# A nanobody against the helical face of a RelE/ParE toxin

The surface this nanobody covered was a stretch of helix and the loops beside it, where exposed hydrophobic side chains lay among serines and a few charged residues. It belonged to a RelE/ParE family toxin from a type II toxin-antitoxin system of Alphaproteobacteria.

Target sequence: MNVRFHSRALSDLQSIHDWIAEDSPRAADNVILRIDQSISLLESFPRIGRTGLVEETREIAVPNTPYVVVYSEPDAFEIWVLRVIHGRQKYPPDGGNA

Starting nanobody: DVQLVESGGGSVQAGGSLRLSCAASGRTSSIKAMAWFRQAPGKEREFVVAINIRNGYTSYADSVKGRFTISVDNAKDTVYLQMNSLKPEDTAVYYCAASVFPSGSGGLEYYWGLGTQVTVSS

The two are predicted to dock like this:
Amino acid sequence: MNVRFHSRALSDLQSIHDWIAEDSPRAADNVILRIDQSISLLESFPRIGRTGLVEETREIAVPNTPYVVVYSEPDAFEIWVLRVIHGRQKYPPDGGNA
Amino acid sequence: DVQLVESGGGSVQAGGSLRLSCAASGRTSSIKAMAWFRQAPGKEREFVVAINIRNGYTSYADSVKGRFTISVDNAKDTVYLQMNSLKPEDTAVYYCAASVFPSGSGGLEYYWGLGTQVTVSS
Repeated sequence: MNVRFHSRALSDLQSIHDWIAEDSPRAADNVILRIDQSISLLESFPRIGRTGLVEETREIAVPNTPYVVVYSEPDAFEIWVLRVIHGRQKYPPDGGNA
Repeated sequence: DVQLVESGGGSVQAGGSLRLSCAASGRTSSIKAMAWFRQAPGKEREFVVAINIRNGYTSYADSVKGRFTISVDNAKDTVYLQMNSLKPEDTAVYYCAASVFPSGSGGLEYYWGLGTQVTVSS
């Protein structure tokens, strides 16, 4: 199973880190570690996520954080991490003016 | 390479408890993660819980959160599923699964047990 990152997911991760690091660089590192641990579990079991809001996507909540990983499994050999969003943030980015 | 044997299934009335075991053998030091899946008659196999053996990170399906608990005995290469407050909709064959680091080049290898039946009557 290969895990790949969409460029927007990489930007999401950078933004999450930078936002938290304004208050605590150590807390930022810990949150990124927890997100990475969740993604590593997807590598082992891609179907642990619930059905996502967007067709053909799945989501997992990252324990002890407010974040959700949005991903897809386009075939038996690949997982694409599409976004990493705050649990109250809509995906795709709100086009409906929520 | 890795063999998985489930046990502990059976019949119980709603509200009851069961504890499932999954004993691993073979290349157990190469196991990355273990999981429980279940399949009810006429339904697709669904995720129940997974745990990363190396770091303890655990993820539960929403339908079992708060009622089921996974635990690991590394000395025995065994994972357990404690199932409390069982409901008729928990009736299924429960399968243990493992993801394993490859012995050669390639990606993770996946192994499944044969399953154990859990029946919850109202």

None of these nanobodies was made or assayed, so all structures and binding outcomes are predictions. Residues are numbered sequentially along each chain, without an antibody numbering scheme. In each round, a script applied one or two swaps to the current lead, the best design up to that point.

## CDR2 along the helix

The N52Y variant was predicted to associate less readily than the starting design and was dropped. In CDR2, N52 had only grazed target S40 and L41. With tyrosine, the complex could not be placed reliably, so crowding by the ring was only a possible explanation.

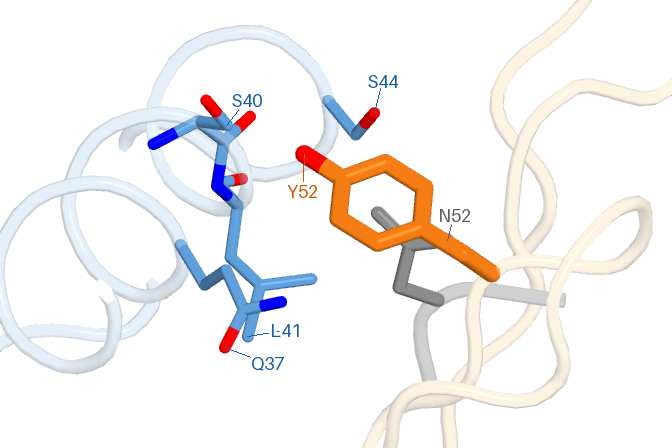
N52Y near target Q37, S40, L41 and S44, with the old side chain in gray, the new one in orange and target residues in blue. Here and below, any dashes link polar atoms that lie close in one sampled model; a bond that most other predictions lack is treated as absent in the text.

N52L+N55D was predicted to bind more strongly and became the current lead. L52 settled against target Q37, S40 and L41, while D55 turned a glancing contact with Q37 into a hydrogen bond. The binder's Y57 also gained a hydrogen bond to the backbone of target R34. Fuller packing and new polar contacts may both have helped, but neither swap was tried alone.

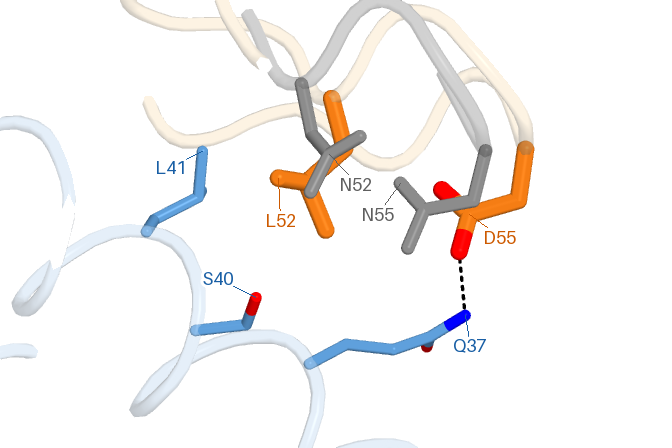
N52L+N55D beside target Q37, S40 and L41.

## Around the target's S44 and F45

S99V behaved as a severely compromised binder in the predictions and was discarded. In CDR3, S99 had rested against target S44 and hydrogen-bonded to it. The valine variant gave no dependable binding arrangement, perhaps because a branched hydrocarbon could not replace a small hydroxyl-bearing side chain.

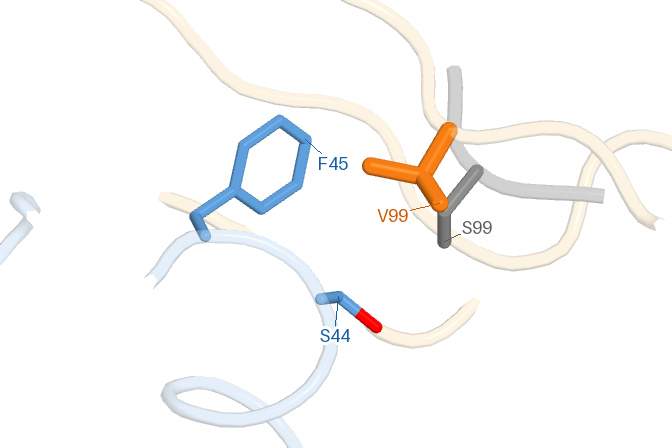
S99V with target S44 and F45.

A35M brought a large impairment in computed binding and was not kept. The methyl group of A35, in CDR1, had lain against target F45. No trustworthy complex emerged with methionine, whose longer chain may have needed the space occupied by that ring.

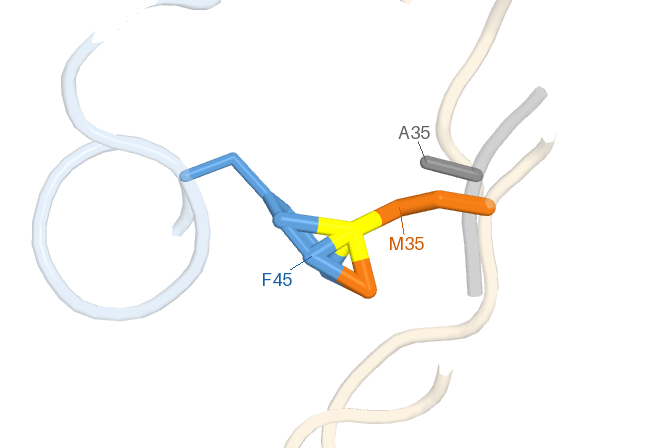
A35M beside target F45.

## Aromatic side chains in CDR2 and CDR3

After Y57F, the nanobody was expected to bind tighter, and it became the current lead. The CDR2 tyrosine had covered target Q37, S38, L41 and P63, with hydrogen bonds to S38 and the R34 backbone. Phenylalanine gave up those bonds, kept the packing and extended it to R34. The hydroxyl's bonds may not have repaid the cost of removing it from water.

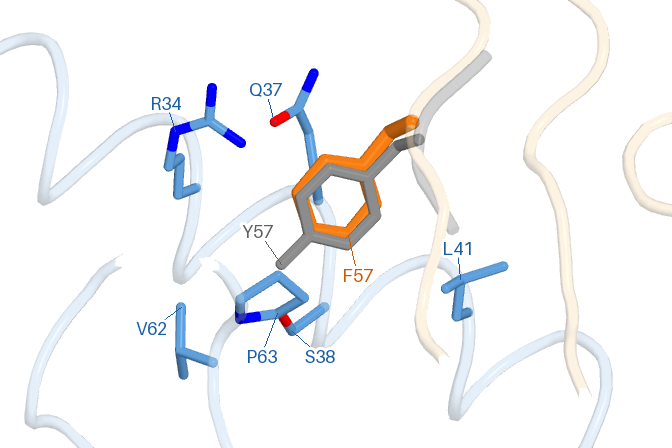
Y57F among target R34, Q37, S38, L41 and P63.

The Y110Q variant was predicted to associate far more readily and took over as the current lead. In CDR3, Y110 had leaned on target S44 and hydrogen-bonded to the E43 backbone. Glutamine bonded to the S44 backbone instead and lay against target F45, which the binder's S99 now reached as well. A slimmer, flexible side chain plausibly let the loop fit more closely around that ring.

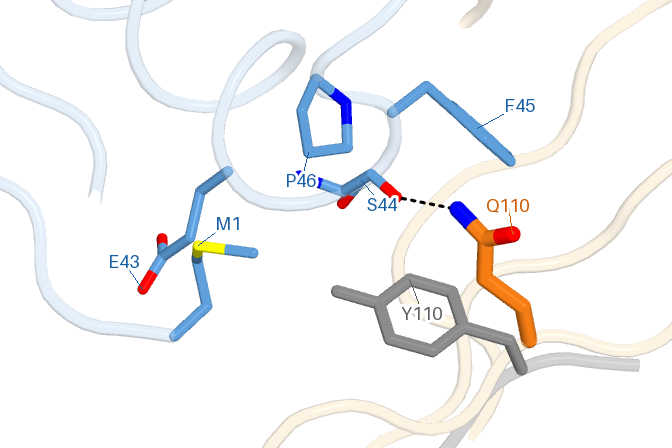
Y110Q with target M1, E43, S44, F45 and P46.

## The length of CDR2

With T58A, the nanobody bound more strongly in the model, and the swap was carried forward. Threonine and alanine both merely brushed target P63, so the contacts did not explain the gain.

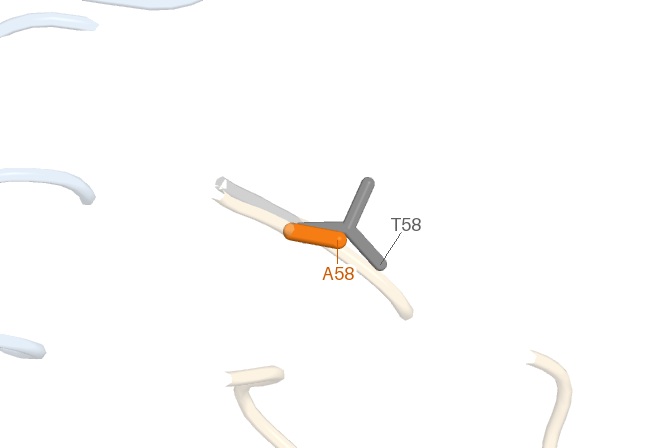
T58A, with no target residue near enough to be drawn.

F57Y behaved as a poorer binder in the predictions, so phenylalanine stayed. Tyrosine recovered its hydrogen bonds to target S38 and the R34 backbone while covering the same residues as phenylalanine. This reversal supported the earlier inference that the site suited a plain ring, even with partners available for a hydroxyl.

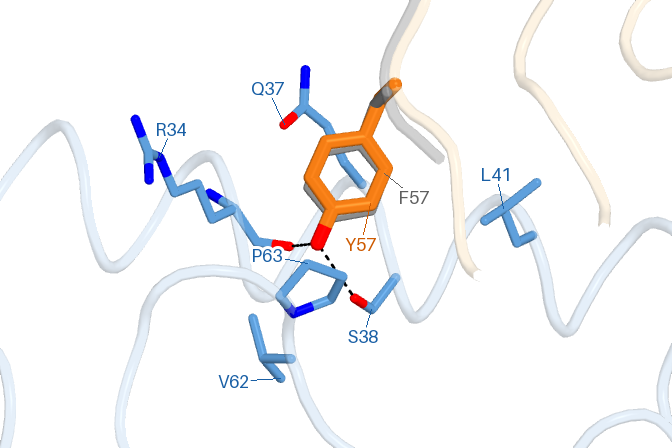
F57Y among target R34, Q37, S38, L41 and P63.

R54K had essentially no net effect on predicted binding, and the current lead stood. Neither side chain held a lasting contact with the target, and the swap preserved the positive charge.

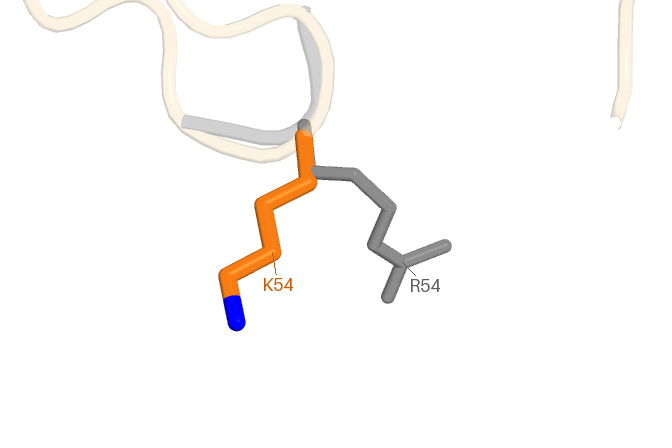
R54K, with no target residue within drawing distance.

After A50W, the nanobody was expected to bind much more loosely, and the swap was rejected. A50 had fitted against target L41 and F45. Tryptophan reached S38, L41, I48 and P63 but left F45, and the binder shifted on the target. Its K32 and A33 gained packing against target L41, and its D55 formed a salt bridge with target R34. However, K32 lost its salt bridge to target E43, along with its packing and backbone hydrogen bond at S40. The bulky ring apparently forced a less favorable fit.

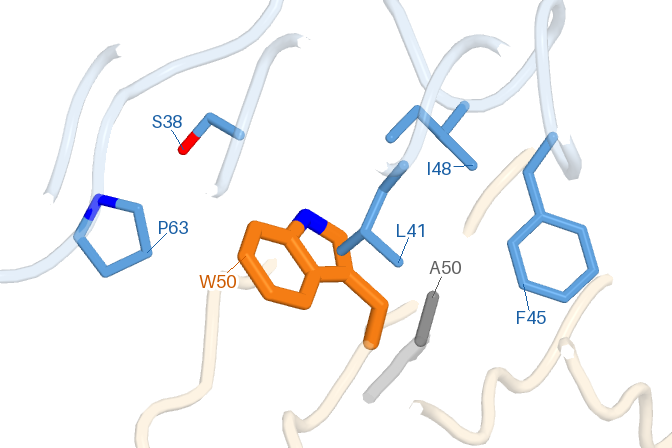
A50W with target S38, L41, F45, I48 and P63.

## CDR1 and CDR3, from rim to center

The G107N variant was predicted to associate about as readily as the current lead and was not adopted. Glycine in CDR3 had skimmed target M1, whereas asparagine hydrogen-bonded to the M1 backbone and touched target F77. At this edge, the new contacts may only have offset the cost of shedding water and ordering a side chain.

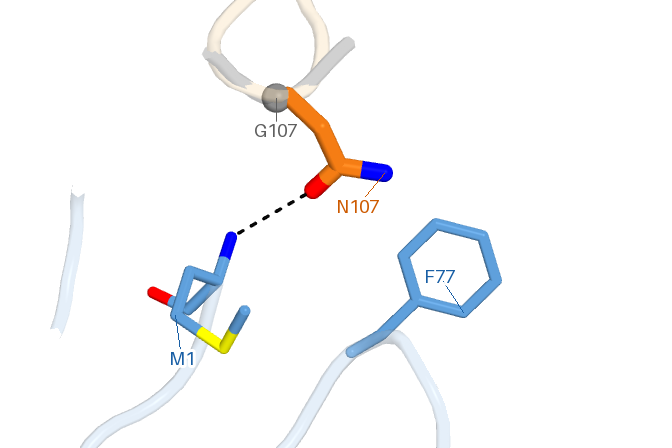
G107N beside target M1 and F77.

With A33G, modelled binding was weaker, so alanine remained. In CDR1, A33 had made only faint contact with target L41, S44 and F45, and glycine no longer reached L41. The binder's A50 also lost its packing against target L41, as did its A97 against F45. The methyl group may therefore have helped seat its neighbors.

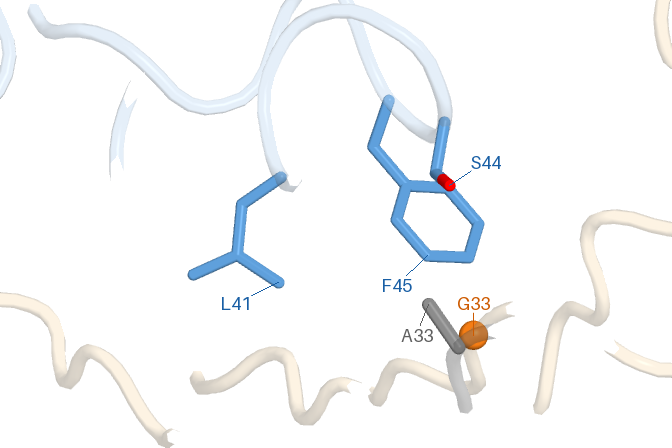
A33G near target L41, S44 and F45.

A35W behaved as a far poorer binder in the predictions and was set aside. Where alanine had met target F45, tryptophan left no reliable docking arrangement. As with methionine, the likeliest reading was a lack of room.

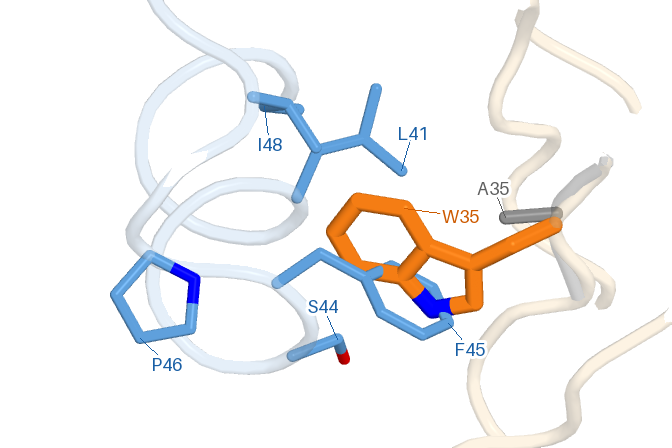
A35W laid onto the earlier design's pose, with target L41, S44, F45, P46 and I48.

S99D impaired predicted binding and was not kept. Aspartate preserved the hydrogen bond and packing with target S44 but lost F45. The binder's K32 gained a hydrogen bond to S44 while giving up part of its hold on target S40, and its L108 came away from target E43. Bonding to S44 thus seemed insufficient without serine's small size or neutrality.

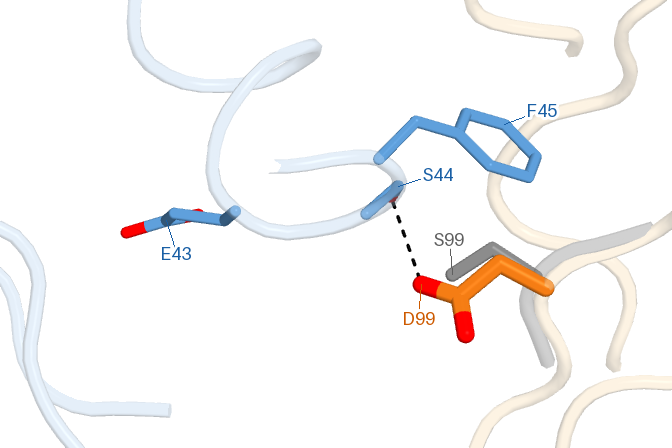
S99D with target E43, S44 and F45.

After G107E, the nanobody was expected to bind much as before, and glycine stayed. Glutamate replaced a passing touch on target M1 with a hydrogen bond to its backbone. As with asparagine, an extra bond at the rim appeared to be worth little.

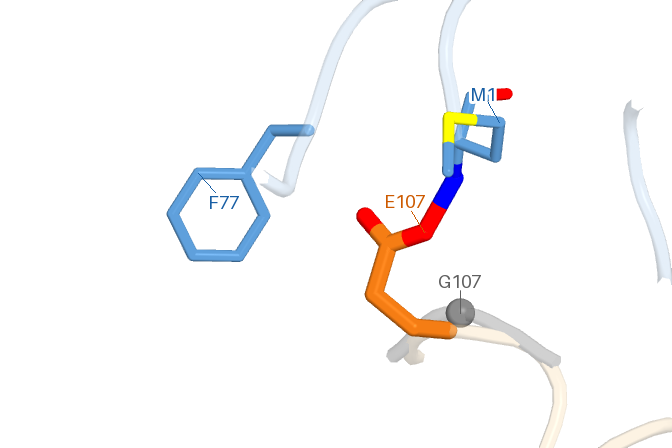
G107E beside target M1 and F77.

The A35S+S99E variant was predicted to associate far less readily and was dropped. S35 still met target F45, but E99 kept only its packing against S44, losing the hydrogen bond and the F45 contact. Although the binder's K32 gained a bond to target S44, its F37, A50 and A97 lost their packing against target I48, L41 and F45, respectively. The center seemed to loosen, but the effect could not be assigned to either swap alone.

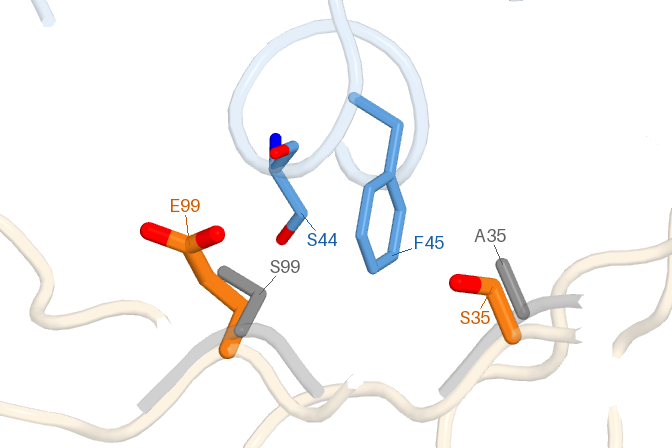
A35S+S99E with target S44 and F45.

## Beside the target's S40

With L52R, computed binding was much weaker, and leucine was retained. Arginine covered the same target residues, Q37, S40 and L41, and added a hydrogen bond to S40. Meanwhile, the binder's K32 lost its hydrogen bonds and packing there. The long, positively charged newcomer may have displaced or repelled the lysine.

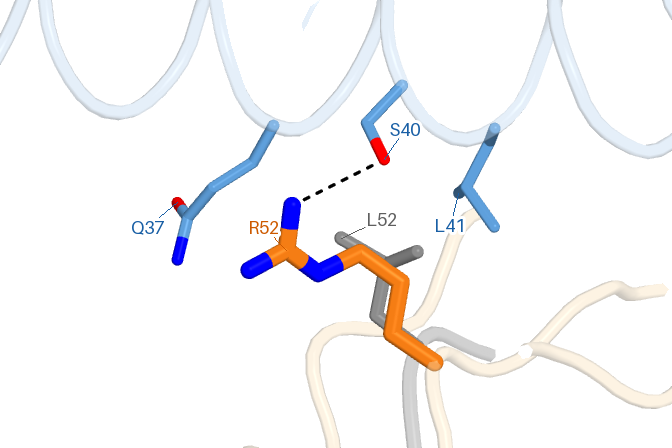
L52R beside target Q37, S40 and L41.

## The whole interface

The best design overall carried N52L+N55D+Y57F+T58A+Y110Q. It was predicted to bind far better than the starting nanobody, with a confidently modelled interface.

Final nanobody: DVQLVESGGGSVQAGGSLRLSCAASGRTSSIKAMAWFRQAPGKEREFVVAILIRDGFASYADSVKGRFTISVDNAKDTVYLQMNSLKPEDTAVYYCAASVFPSGSGGLEQYWGLGTQVTVSS

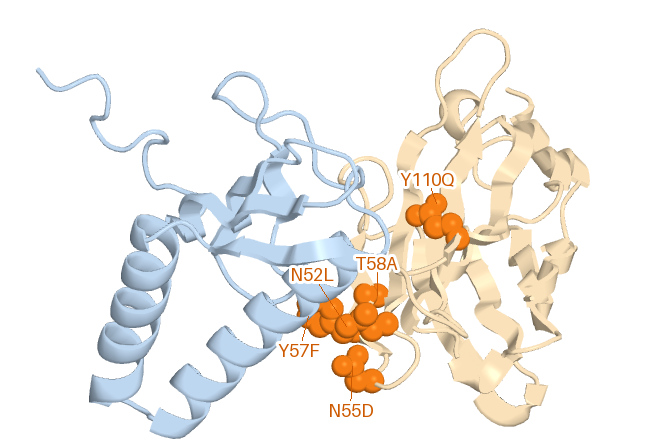
The final complex, with the target in pale blue, the binder in pale orange and the side chains that differ from the start as orange spheres.

The predictions favored a binder that made room for the target's L41 and F45 and enclosed them closely. That meant alanines at binder positions 33, 35 and 50, a small neutral serine at 99, and glutamine at 110 to reach both F45 and the S44 backbone. The framework's F37 and F47 extended the hydrophobic cover to target I48.

Along the helix, the preferred binder had phenylalanine at 57 and leucine at 52 paired with aspartate at 55. Its K32 held target S40 and E43, and its D62 formed a salt bridge with target R50, although neither position was varied.

The predictions argued against bulk at binder positions 35 and 50, glycine at 33, tyrosine or arginine at 52, a ring hydroxyl at 57, and valine or an acid at 99. The swaps tried at 54 and 107 made little difference. On this surface, a close fit at the center generally counted for more in predicted binding than an added hydrogen bond.